# Reading a minibinder interface on a Natrinema regulator, edit by edit

The surface covered by this minibinder was a largely hydrophobic patch, formed mostly by helices and interspersed with polar side chains. It belonged to a putative transcriptional regulator from Natrinema. The 73-residue binder met it with its second and third helices and the loop between them. All structures and outcomes described here were computed by a model, and none was measured in an experiment.

Target sequence: MGNKWDPVVIYRLLEHGSLRFSDLRKSTSGISSKSLSKSLKTLEENHLIERTVVSERPHHVTYRLTDHGEAIEPVIRAMEDWGDEYLCSMIKETKRGQEPTERDP

Starting binder: PSAKDVVDEFRKMADELAKDKGPSARSKKKRAAAEFLYEFADAIEKNADKLTNPLLLMIIKQFVFSTVPAILN

The two are predicted to dock like this:
């Protein structure tokens, strides 16, 4: 069980290490909170990410790849070496979300 | 599915795409997609001992299945 956003979430965590829900939401254009929550739950249930409660007061939760989830890194790096042109096209769609409010005021 | 199964699937797809040896833009795009699939299969094979999680392998396939159509237009 997974959705089309699982690869994007994994890639963002690989890029940034650990992120909050809001960081992932802002960095990923077109993802709804419902879809992001579903993706994070699926990835966590499959031990590919871990959810860490940094503090309870204030409530501060982060997500990061586990060692199992980080196994994708060499494969992603090979993609970058092969074809920046095509990888950039796919990543441009999600990286536009990393500059989210400039184009969608 | 195992990493071996994913490698075999990607190489089979690449073999089919590489059969088109014509000079047209579409034929050249098919061969480019084949090259992408071969390189991705090689990377998975080199790292197969760490790629044991089925969902992770499915995520890898999702990357490929979004990229191959983009190459082919």
């Amino acid at each position: 069980m997974g959705n089309k956003w699982d690869p994007v979430v994994i890639y963002r965590l690989l890029e940034h290490g650990s992120l909050r829900f809001s960081d992932l939401r802002k960095s990923t254009s077109g993802i709804s909170s419902k879809s992001l929550s579903k993706s994070l739950k699926t990835l966590e249930e499959n031990h590919l990410i871990e959810r860490t409660v940094v503090s309870e007061r204030p409530h501060h939760v982060t997500y990061r790849l586990t060692d199992h989830g980080e196994a994708i890194e060499p494969v992603i790096r090979a993609m970058e070496d092969w074809g920046d042109e095509y990888l950039c096209s796919m990543i441009k769609e999600t990286k536009r979300g990393q500059e989210p409010t400039e184009r969608d005021p | 599915p195992s990493a071996k199964d994913v490698v075999d699937e990607f190489r089979k797809m690449a073999d089919e795409l590489a059969k088109d040896k014509g000079p047209s833009a579409r034929s050249k795009k098919k061969r480019a997609a084949a090259e992408f699939l071969y390189e991705f299969a090689d990377a998975i094979e080199k790292n197969a001992d760490k790629l044991t999680n089925p969902l992770l392998l499915m995520i890898i396939k999702q990357f490929v299945f979004s990229t191959v159509p983009a190459i082919l237009n």

Each mutant carried one edit and was compared with the incumbent, the best design up to that point.

## A43->T

The A43->T variant showed better predicted binding. In the binder's second helix, alanine had touched only target V75. Threonine kept that contact and reached target P74, while binder F40 gained a contact with target A78. The slightly larger side chain probably filled space that alanine had left open. This mutant became the incumbent.

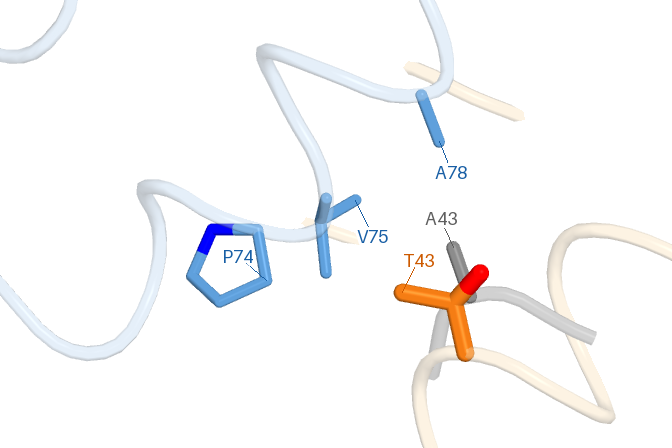
Binder edit A43->T beside target P74, V75 and A78, with the old side chain gray, the new one orange and target residues blue. Only one of the repeated predictions is pictured each time, with dashes for its possible hydrogen bonds; the text counts only contacts that most of the models share.

## P23->D

Bearing the P23->D substitution, the binder was predicted to bind with about the same strength. Neither residue made a lasting contact with the target from this loop, which may explain why an added charge mattered so little. Elsewhere, binder Q62 gained a hydrogen bond to the backbone of target N3, without evident benefit. The edit was not kept.

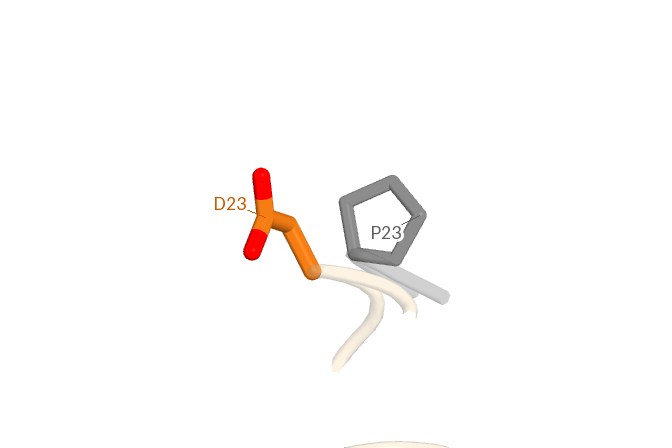
Binder edit P23->D, with no target residue near enough to draw.

## S66->M

With S66->M in place, predicted binding was comparable to the incumbent's. Neither serine nor methionine engaged the target steadily from this position in the third helix. Other contacts shifted in both directions: target Y86, for example, gained binder A32 as a partner but lost binder T67. The incumbent stayed.

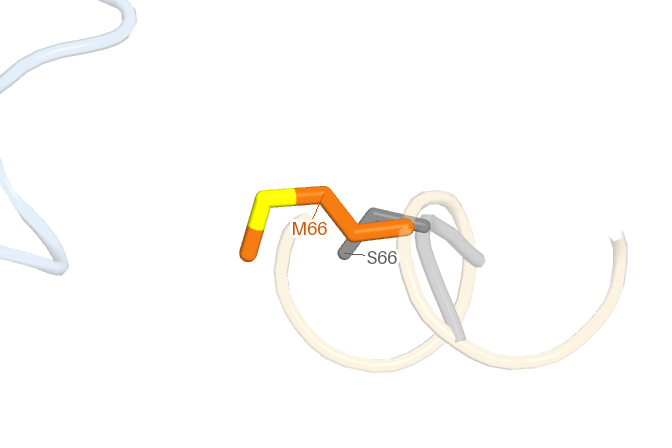
Binder edit S66->M, with the old binder laid onto the new pose and no target residue near enough to draw.

## M58->Y

When it came to M58->Y, predicted binding stayed roughly where it was. Methionine in the third helix had rested against target M1, whereas tyrosine only grazed target M1 and G2. Chain ends are often mobile, so this one may have offered little for a ring to settle against. Methionine was retained.

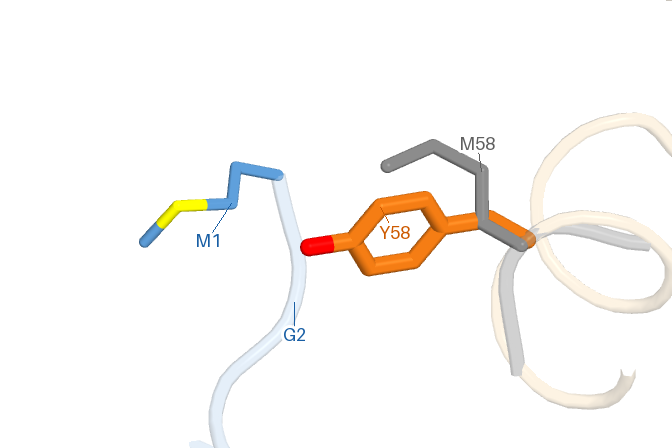
Binder edit M58->Y near target M1 and G2.

## I59->N

The I59->N variant showed far poorer predicted binding. Isoleucine in the third helix had lain against target D6, P7 and I10. The mutant could not be placed reliably on the target, so its contacts were unknown. A plausible reading is that asparagine removed hydrophobic packing and introduced an amide that was costly to bury. The edit was dropped.

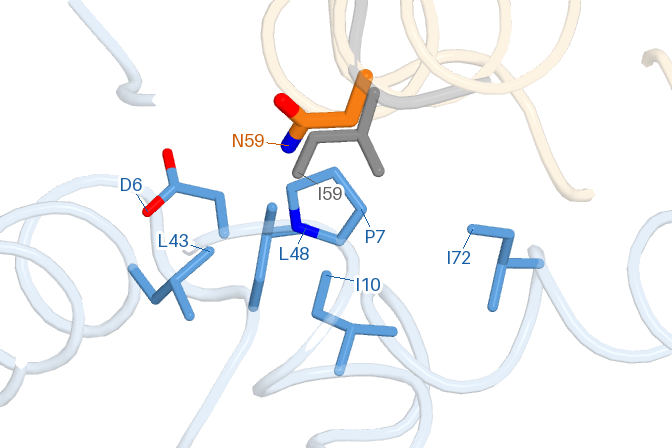
Binder edit I59->N, with the mutant laid onto the earlier design's pose among target D6, P7, I10, L43, L48 and I72.

## L55->Y

Bearing L55->Y, the binder was predicted to bind far more strongly. Near the start of the third helix, leucine had contacted target N46 and L48. Tyrosine kept both, extended to target G2, D6, T42 and L43, and formed a hydrogen bond with target D6.

Tyrosine probably suited this mixed site because it offered a broad ring for packing and a hydroxyl able to pair with a carboxylate. Other contacts moved too: binder F36 gained target M79, binder N53 gained target H68, and binder F63 exchanged target P7 and I72 for V75. The new incumbent carried both A43->T and L55->Y.

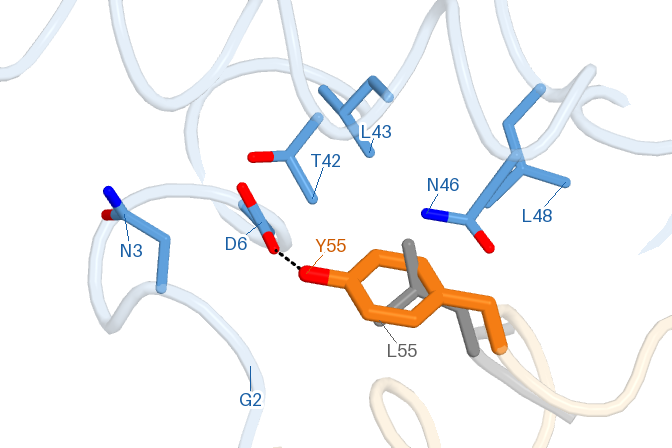
Binder edit L55->Y among target G2, N3, D6, T42, L43, N46 and L48.

## N47->S

Once N47->S was made, binding was expected to be comparable. Asparagine in the second helix had leaned on target P74, which the shorter serine scarcely reached. That contact apparently contributed little, and the incumbent was unchanged.

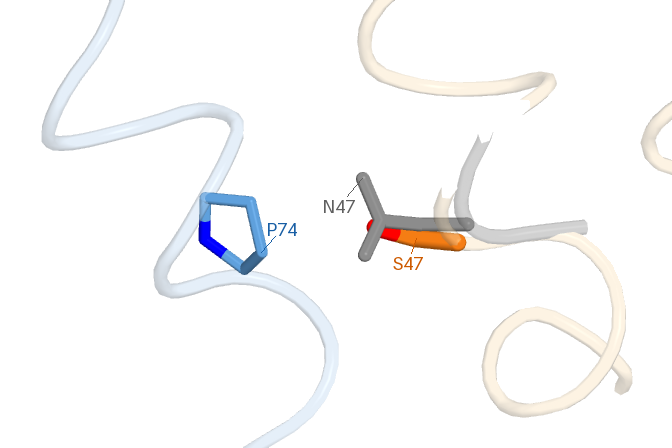
Binder edit N47->S next to target P74.

## I59->Y

As for I59->Y, modelled binding got worse. Isoleucine had contacted target D6 and P7 in the incumbent. Tyrosine lost the proline but touched target D6, I10, L43 and L48, and made its own hydrogen bond to the aspartate.

Meanwhile, binder Y55 lost both its hydrogen bond and its packing with target D6, and binder F63 lost target V75. The two tyrosines, one helical turn apart, seemed to compete for the same site. Together with the asparagine result, this suggested that binder position 59 favored a nonpolar side chain of moderate size. Isoleucine stayed.

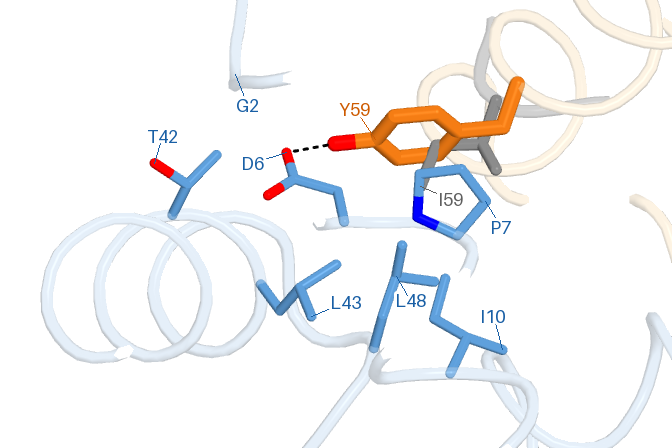
Binder edit I59->Y among target G2, D6, P7, I10, T42, L43 and L48.

## Y55->M

The Y55->M variant showed poorer computed binding. Methionine touched only target N46 and L48, as leucine had, giving up the wider packing and the hydrogen bond to target D6. With both non-aromatic residues falling short, hydrophobicity alone seemed insufficient here, although neither comparison separated the value of the ring from that of its hydroxyl. Tyrosine was retained.

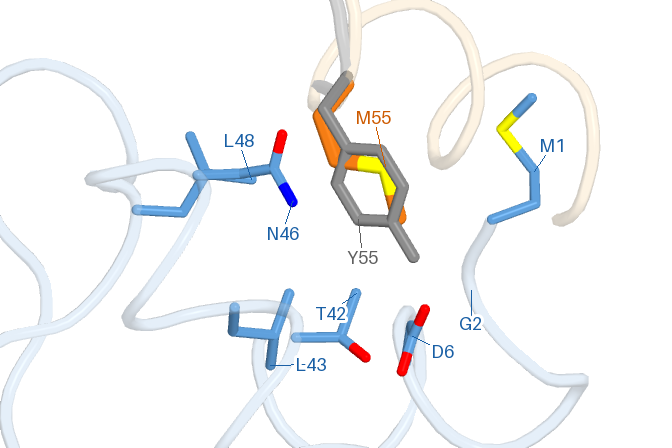
Binder edit Y55->M among target M1, G2, D6, T42, L43, N46 and L48.

## S66->T

Bearing S66->T, the binder was predicted to bind less strongly. In this incumbent serine touched target M90, while threonine found no steady partner. Binder F36 lost target M79, and binder F63 lost target V75 and I76, though some contacts formed elsewhere.

Methionine had been tolerated here in an earlier incumbent, so size alone was an unlikely cause. Threonine branches close to the backbone and may have altered how the third helix sat, but the contacts did not settle the question. The edit was discarded.

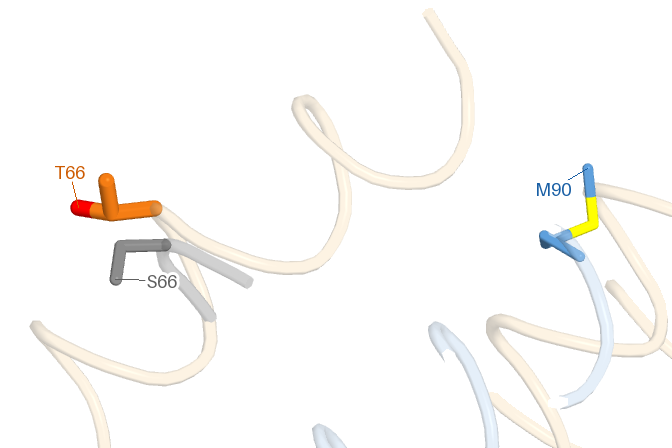
Binder edit S66->T near target M90.

## E35->W

With E35->W made, binding was expected to be poorer. Glutamate in the second helix had only brushed target W82, and tryptophan packed against it. However, binder F36 lost target M79, binder F40 lost target A78, and binder Y55 lost its packing with target D6. Despite gains at binder T43 and I71, accommodating the bulky ring may have cost more than it returned. Glutamate stayed.

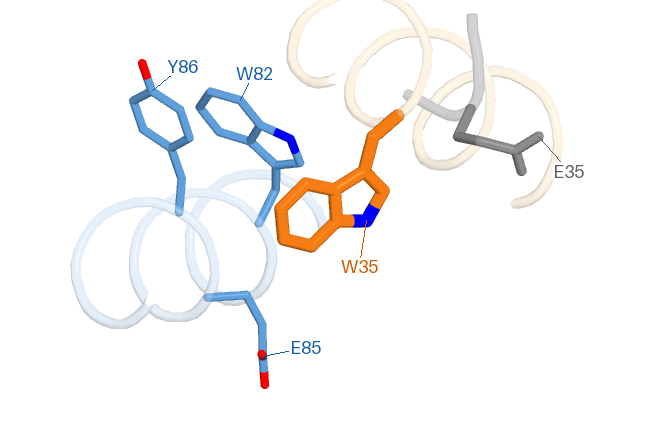
Binder edit E35->W beside target W82, E85 and Y86.

## F36->L

When it came to F36->L, predicted binding got worse. Phenylalanine in the second helix had spanned target M79 and W82, but leucine reached only the tryptophan. Among other rearrangements, binder F40 and F63 both lost target V75. The longer, flat ring probably fitted the neighboring methionine and tryptophan better than a branched aliphatic group could. The edit was not kept.

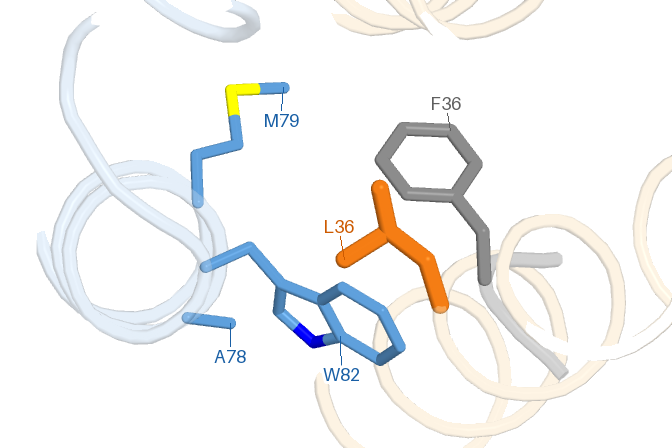
Binder edit F36->L beside target A78, M79 and W82.

## L56->V

The L56->V variant showed poorer modelled binding. Leucine in the third helix had contacted target L48, A71 and I72, and valine no longer reached the alanine. Binder I59 gained target I72, while binder F63 lost target V75. Valine's shorter reach and lower preference for helices could both have contributed. Leucine remained.

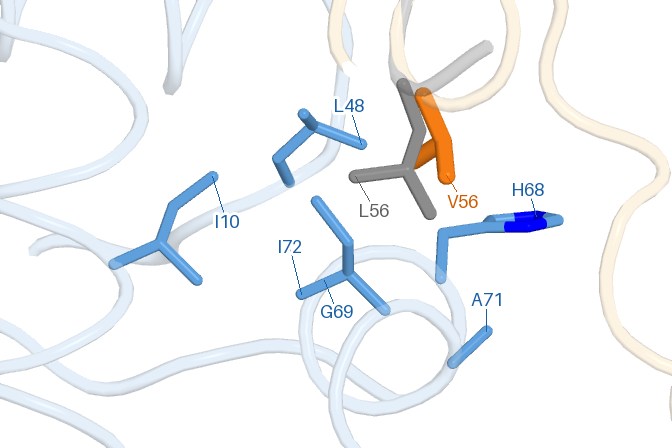
Binder edit L56->V among target I10, L48, H68, G69, A71 and I72.

## F40->M

Bearing F40->M, the binder was predicted to bind more strongly. Phenylalanine in the second helix had touched target V75, A78 and M79, and methionine kept only the last two. Elsewhere, binder A32 gained target Y86, binder T43 gained target A78, and binder Q62 formed a hydrogen bond to the backbone of target N3. Binder N53 and F63 each gave up some packing.

The flexible methionine may have let the helices settle more comfortably, though this mixture of gains and losses offered no clear explanation. F40->M joined A43->T and L55->Y in the incumbent.

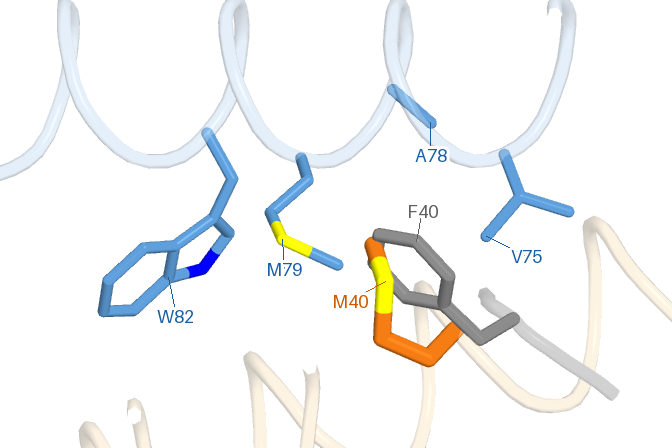
Binder edit F40->M against target V75, A78, M79 and W82.

## K50->R

After K50->R was made, predicted binding was comparable. At the end of the second helix, lysine had made glancing contact with target A71, and arginine rested on it more fully. The exchange preserved a long, positively charged side chain, and the extra packing apparently added little. It was not carried forward.

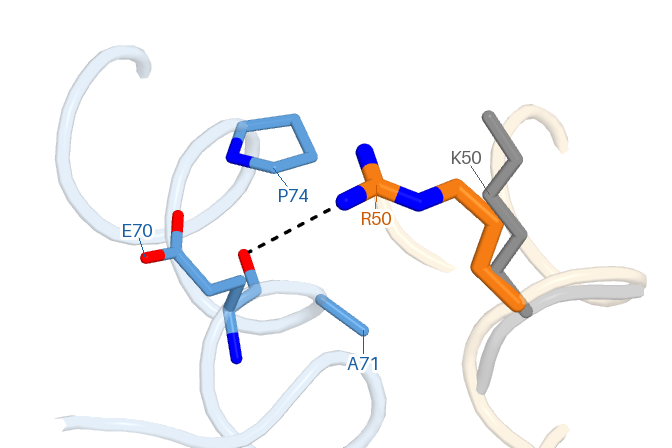
Binder edit K50->R near target E70, A71 and P74.

## F63->L

As for F63->L, computed binding stayed about where it was. Phenylalanine in the third helix had contacted target P7, I72, I76 and M79. Leucine kept target P7 and M79, lost both isoleucines and touched target P105, while binder Q62 lost its hydrogen bond to target N3. A smaller hydrophobic residue seemed adequate here, but it gave no advantage, so phenylalanine stayed.

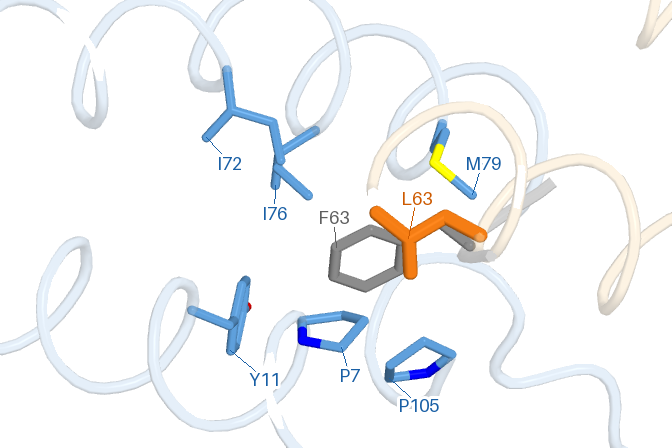
Binder edit F63->L among target P7, Y11, I72, I76, M79 and P105.

## The resulting design

The best design overall combined F40->M, A43->T and L55->Y. It was predicted to bind far better than the starting binder, and its interface was modelled with confidence.

Final binder: PSAKDVVDEFRKMADELAKDKGPSARSKKKRAAAEFLYEMADTIEKNADKLTNPYLLMIIKQFVFSTVPAILN

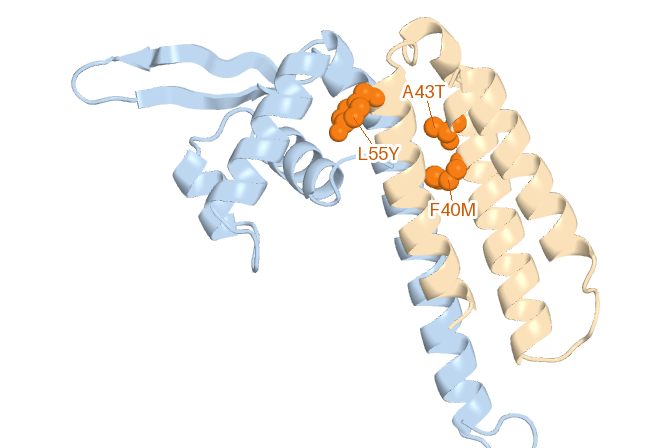
The whole final complex, with the target pale blue, the binder pale orange and the side chains that differ from the start as orange spheres.

## What this target wanted from a binder

The predictions favored hydrophobic packing from both contacting helices, with a well-placed polar partner for target D6. In the binder's third helix, the largest gain came from tyrosine at position 55, which bonded to that aspartate and covered target T42, L43, N46 and L48. Beside it, binder position 56 did better with leucine's reach toward target A71, and position 59 with a nonpolar isoleucine against target D6, P7 and I10. Binder position 63 accepted either phenylalanine or leucine.

In the binder's second helix, the predictions favored an aromatic ring at position 36 against target M79 and W82, a flexible methionine at 40 over target A78 and M79, and a small threonine at 43 against target P74, V75 and A78. The edits tried at binder positions 23, 47, 50 and 58 made little predicted difference.

The predictions argued most strongly against asparagine at binder position 59. They also disfavored smaller side chains at 36 and 56, threonine at 66, and large rings at 35 and 59, whose new contacts came at the expense of those their neighbors had already made.